The target was a bacterial UspA domain protein.

Target sequence: MKILVGYERSKEGKHVMDIAIKHAKAWDGKIFLATSLFGGVEMEKDELEKAEKILKEAKETLDAEGIECETHVLVRGLEPGEDLVSFAKEKEVDEIIIGVKSKSKVGKLLFGSNAQFVILNAPCPVMTVKKQ

Starting minibinder sequence: GLEELREKLKEVLEKYPAFRDIEKEGNKLKIEYEDSKGKENYFSIEVDGNIVKVTKPTDETQELIQSILRVLAKQ

In silico complex, binder last:
Amino acid sequence: MKILVGYERSKEGKHVMDIAIKHAKAWDGKIFLATSLFGGVEMEKDELEKAEKILKEAKETLDAEGIECETHVLVRGLEPGEDLVSFAKEKEVDEIIIGVKSKSKVGKLLFGSNAQFVILNAPCPVMTVKKQ
Amino acid sequence: GLEELREKLKEVLEKYPAFRDIEKEGNKLKIEYEDSKGKENYFSIEVDGNIVKVTKPTDETQELIQSILRVLAKQ
């Protein structure tokens, strides 16, 4: 089983990782940890290196759990949601796990545009993990 | 300077089979490569202080761009 985790440079990623670990252990799964650097159009000189360090640290947690893991920092000119969907197709992943924030405005439940894009366009099931 | 960066990047990028050339165009560096269809294509970078601007990035340019960014991070 192949699991794609849309990893953000935030502390909230712990809940997403906990679920990913559970699923990987349940199915002897491999995890892809991916971060999309928005568009690759404009960024700081060290932004790639910072993202790679964050993913390496997250990978160390998975290695300690005995889970096979690859890290990917994507610099492909795509919006983050598009980038994850495209990556999921390329790697033929079985599940995408992403964190979401939801807010009610005027009685409607709203997600960020990237989460919404993934939910609507993914080639596989999407597990959303609500951020506390 | 920009010419010194161009020379450094040329050395780094020559290792990639798709890479063709890197040239100055004003304050930008234009990176030419052969795409998956065998056609010549390009993308550009501009470094403005601590900010890197990239035009026309694609899946096919990802490794070239990542290599460039690693060089720039050490500047």

All structures and binding outcomes described here came from computational prediction, and none was measured.

The first variant changed D to K at position 59, in binder helix 2, and was a better predicted binder than the starting design. D59 had formed a salt bridge with target R76 but lay near the like-charged target E90. K59 still rested against R76, paired with E90 and hydrogen-bonded to target S86. Relief of the repulsion probably helped, and this variant became the current lead.

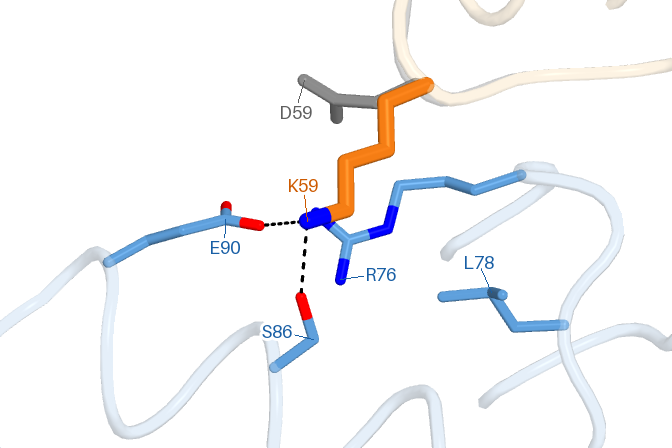
D to K at position 59 beside target R76, L78, S86 and E90, with the old side chain gray, the new one orange and target residues blue. The close-ups each come from a single predicted structure, whose polar contacts are dashed; the description keeps to bonds found in a majority of the models.

Changing K to E at position 59, Q to K at position 62 and R to A at position 70, all in helix 2, left predicted binding about the same. The binder adopted a different pose, in which position 62 exchanged target V75 and R76 for a hydrogen bond to target N121, while E59 and A70 had no stable partners. The current lead was kept.

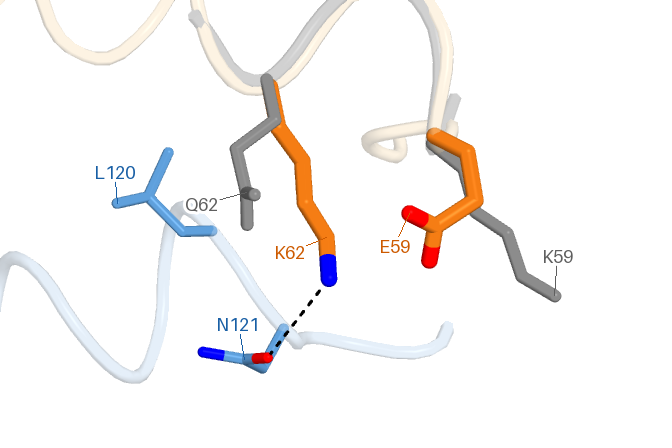
Q to K at position 62 and K to E at position 59, with the old binder laid onto the new pose and target L120 and N121 drawn.

With L to K at position 69, R to A at position 70 and A to S at position 73, the design was far less likely to bind, by the model. In the current lead, this stretch of helix 2 covered target M43 and L48, touched D46 and E49, and formed a salt bridge with E52. The variant could not be placed reliably, perhaps because a charge had entered a hydrophobic contact while the salt bridge was removed.

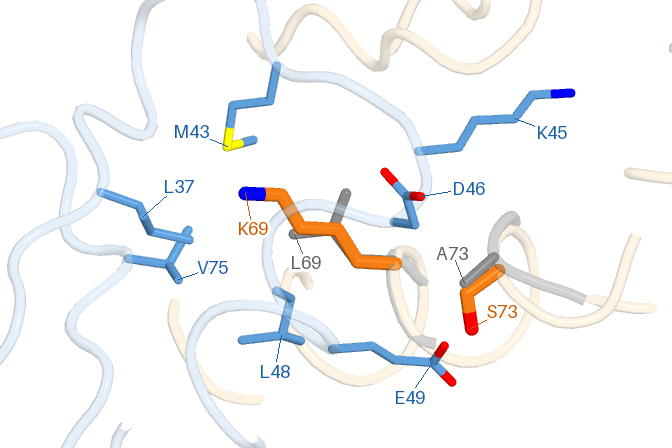
L to K at position 69 and A to S at position 73, laid onto the earlier pose near target M43, D46, L48 and E49.

A variant combining Q to R at position 62, L to V at position 69 and A to E at position 73 was inferior by the score. Helix 2 left target M43, L48 and V75 for another surface, where R62 met target L120 and N121, V69 lay against target F111, Q116 and I119, and E73 hydrogen-bonded to Q116. These contacts apparently did not make up for the original ones.

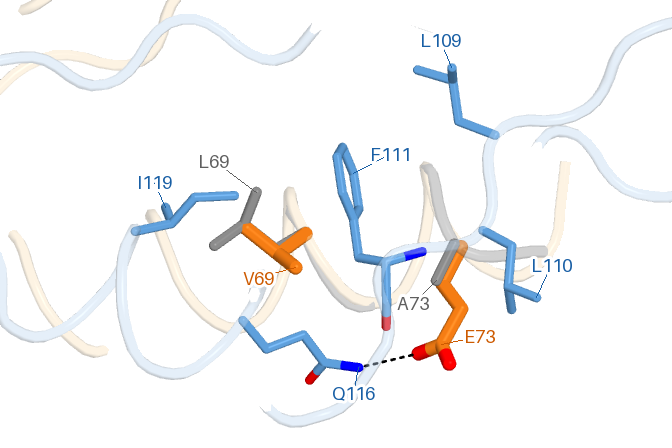
L to V at position 69 and A to E at position 73, with the old binder laid onto the new pose near target F111, Q116 and I119.

The change of D to N at position 48, in binder strand 3, made no clear difference to the score. Neither residue engaged the target, and although binder L72 gained a contact with target K45, the change was not kept.

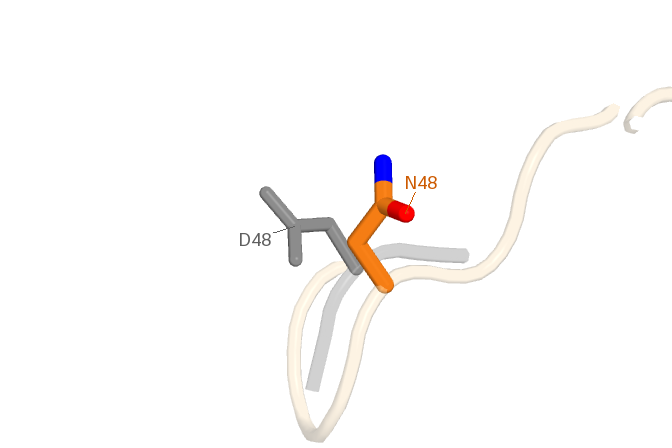
D to N at position 48, with no target residue close enough to draw.

Changing K to Q at position 56, in a binder loop, gave a poorer predicted binder. Neither side chain touched the target consistently, so the contacts did not explain the decline.

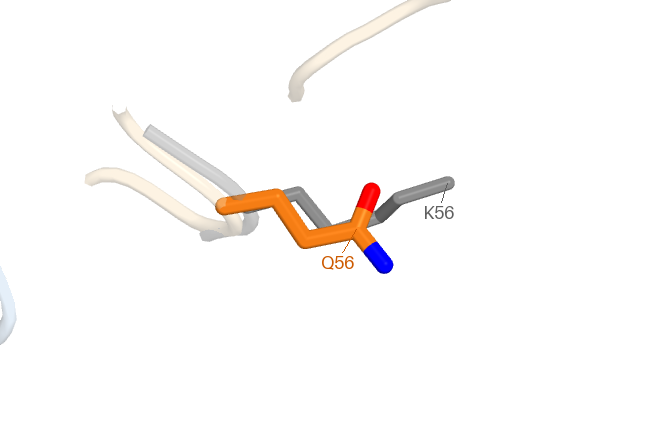
K to Q at position 56, with no target residue in drawing range.

The next variant carried N to H at position 50, P to T at position 57 and K to D at position 59, and was far inferior by the score. Binder loop residues N50 and P57 had contacted target K45 and target G39 and G77, respectively, but no dependable pose now emerged. Restoring the acid near target E90 may have contributed, though the three effects could not be separated.

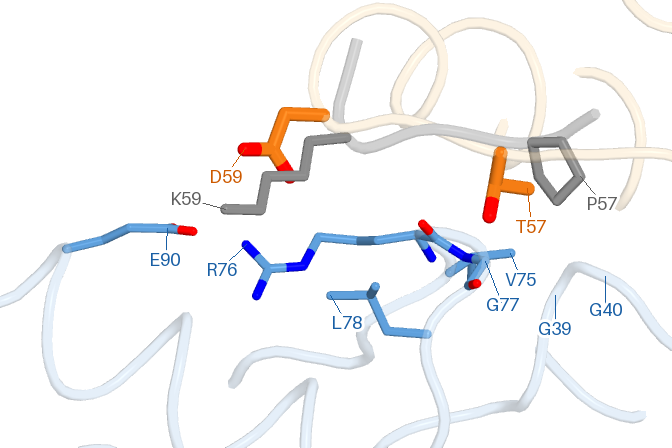
P to T at position 57 and K to D at position 59, laid onto the earlier pose near target G39, R76, G77 and E90.

On its own, N to D at position 50 made the design far less likely to bind, by the model. This loop residue kept its main-chain hydrogen bond with target K45. The cost may instead have come from placing a negative charge near target E44, in an already acidic loop.

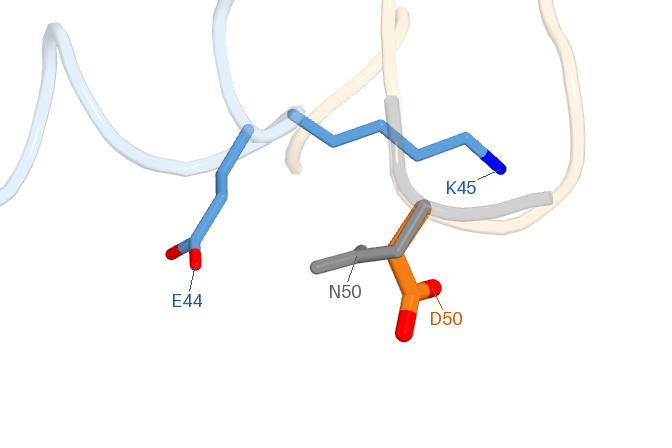
N to D at position 50 beside target E44 and K45.

A variant with E to K at position 25, in binder strand 1, scored about level with the current lead. The position had no lasting target contact before or after. Binder L72 again reached target K45, and the change was set aside.

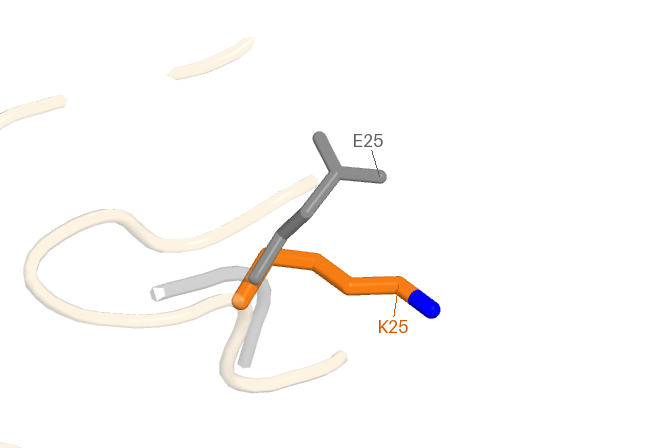
E to K at position 25, with no target residue near enough to show.

Together, Q to R at position 66, L to V at position 69 and R to V at position 70 produced a far poorer predicted binder. Along helix 2, R66 kept the hydrogen bond to the target V73 backbone and took over the salt bridge with target E52. V69 still met target M43 and L48, but V70 only grazed L48. Valine is short and ill suited to helices, so looser packing or a less stable helix was a plausible cause.

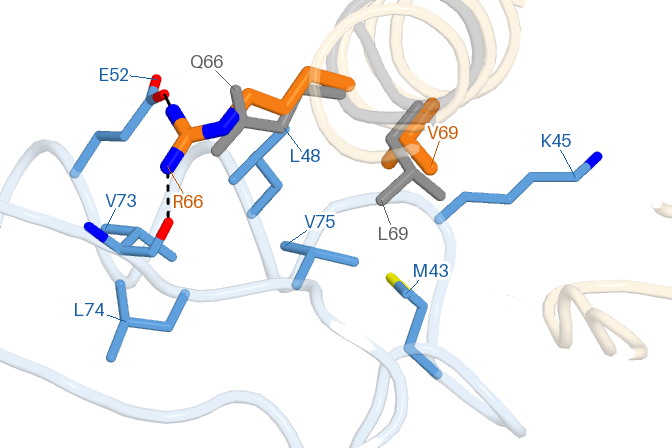
Q to R at position 66 and L to V at position 69 near target M43, L48, E52 and V73.

The combination of E to S at position 4, S to I at position 44 and Q to K at position 66 was superior by the score. Binder positions 4 (helix 1) and 44 (strand 3) made no steady target contact. Like the glutamine before it, K66 lay across target L48 and V75 and hydrogen-bonded to the V73 backbone, while binder K59 lost its bond to target S86. The contacts did not explain the gain, although a more positive binder may have suited this acidic surface. All three changes entered the current lead.

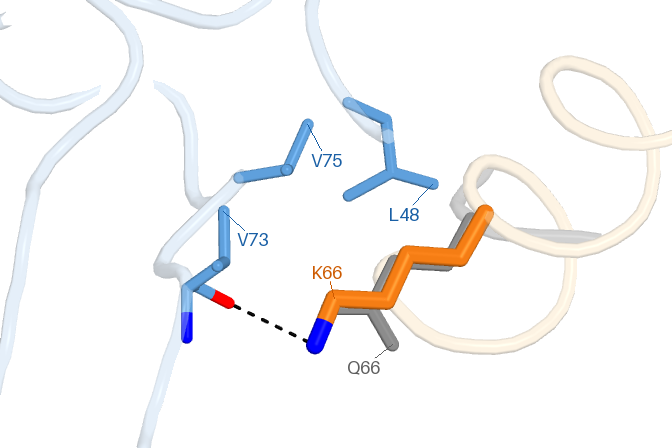
Q to K at position 66 beside target L48, V73 and V75.

After a change of K to P at position 59, the design was more likely to bind, by the model. Proline gave up the salt bridge with target E90 and sat against target R76, while binder P57 lost a contact with target V41. Like lysine, proline avoided an acid near E90, and its rigid ring may also have steadied the start of helix 2. This variant became the current lead.

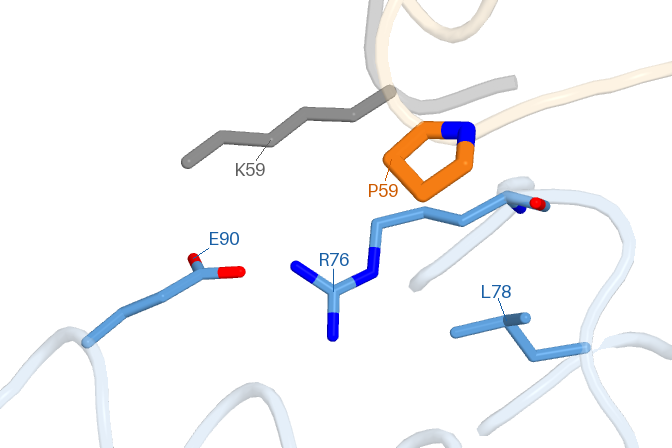
K to P at position 59 beside target R76, L78 and E90.

Changing P to I at position 57, T to N at position 58 and R to V at position 70 gave a variant far inferior by the score. In the binder loop, I57 kept target G77 but traded G40 for V75 and R76, and position 58 remained marginal. V70 lost the salt bridge with target E52 and most contact with L48, and binder A73 parted from target E49. Losing either the arginine or the loop's rigidity could have been responsible.

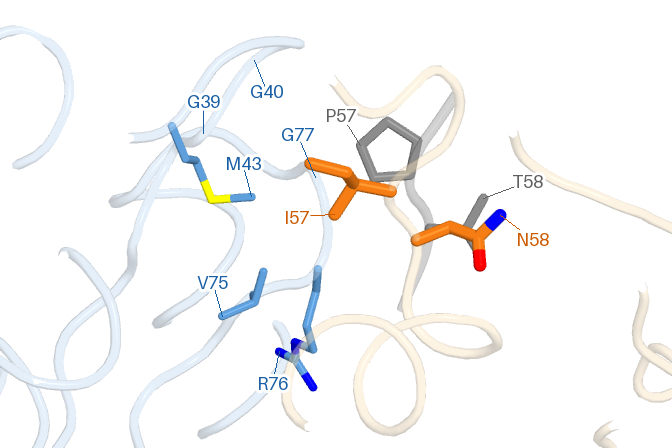
P to I at position 57 and T to N at position 58 near target G40, V75, R76 and G77.

The change of D to N at position 48, repeated on the current lead, left the design about equally likely to bind, by the model. The residue still had no stable target partner, and aspartate was retained.

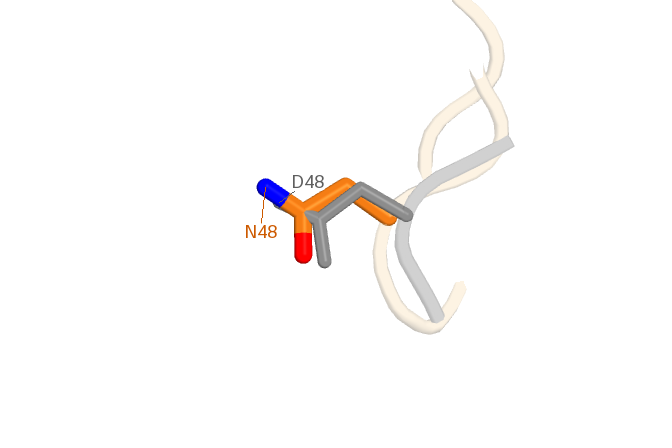
D to N at position 48, with no target residue within drawing distance.

A variant with K to P at position 56 was a poorer predicted binder. Neither residue held a target contact that could account for this. Because glutamine had also fallen short, the lysine's positive charge may have mattered at longer range.

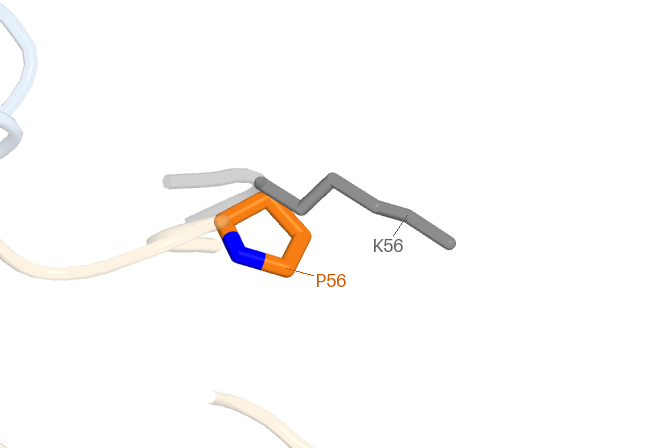
K to P at position 56, with no target residue close enough to show.

Changing V to A at position 12, in binder helix 1, left the score essentially unchanged. Both residues stayed out of the interface, and the current lead stood.

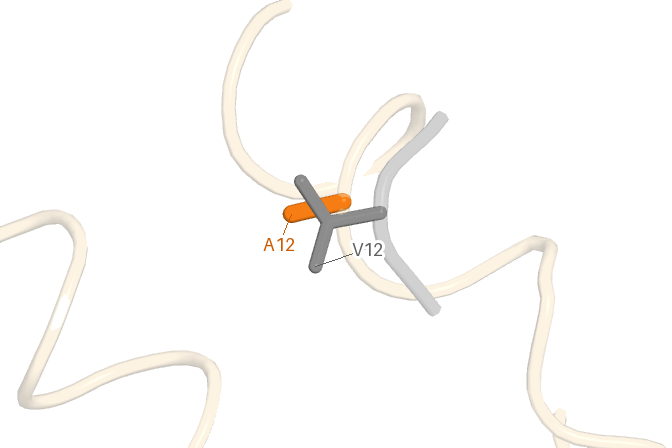
V to A at position 12, with no target residue near enough to draw.

The best design overall carried E to S at position 4, S to I at position 44, D to P at position 59 (by way of K) and Q to K at position 66. It was a far better predicted binder than the starting design, with a confidently modelled interface.

Final sequence: GLESLREKLKEVLEKYPAFRDIEKEGNKLKIEYEDSKGKENYFIIEVDGNIVKVTKPTPETQELIKSILRVLAKQ

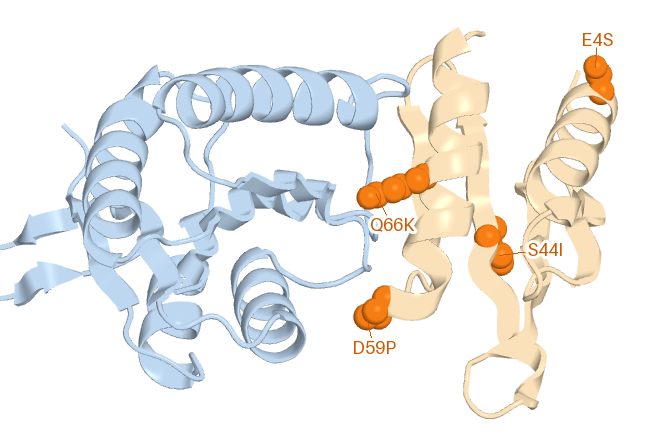
The final complex, with the target pale blue, the binder pale orange and side chains that differ from the start as orange spheres.

The predictions favored a binder that engaged two target loops and the adjoining helix. Binder positions 49 to 53 followed target E42 to K45, with backbone hydrogen bonds from G49, N50 and V52 and side-chain packing from I51 and K53. At target V75 to G77, the preferred arrangement had prolines at binder positions 57 and 59 and a hydrogen-bonding glutamine at 62. Around target M43 and L48, it had a long hydrogen-bond donor at binder position 66, hydrophobic leucine at 69 and an arginine at 70 that reached target E52. Positions 57, 62, 66, 69 and 70 were changed only in combinations, so their individual needs remained inferences. The predictions favored keeping lysine at 56 and avoiding acids at 50 and 59 in this pose, along with combinations that shortened or charged L69 or put valine in place of R70.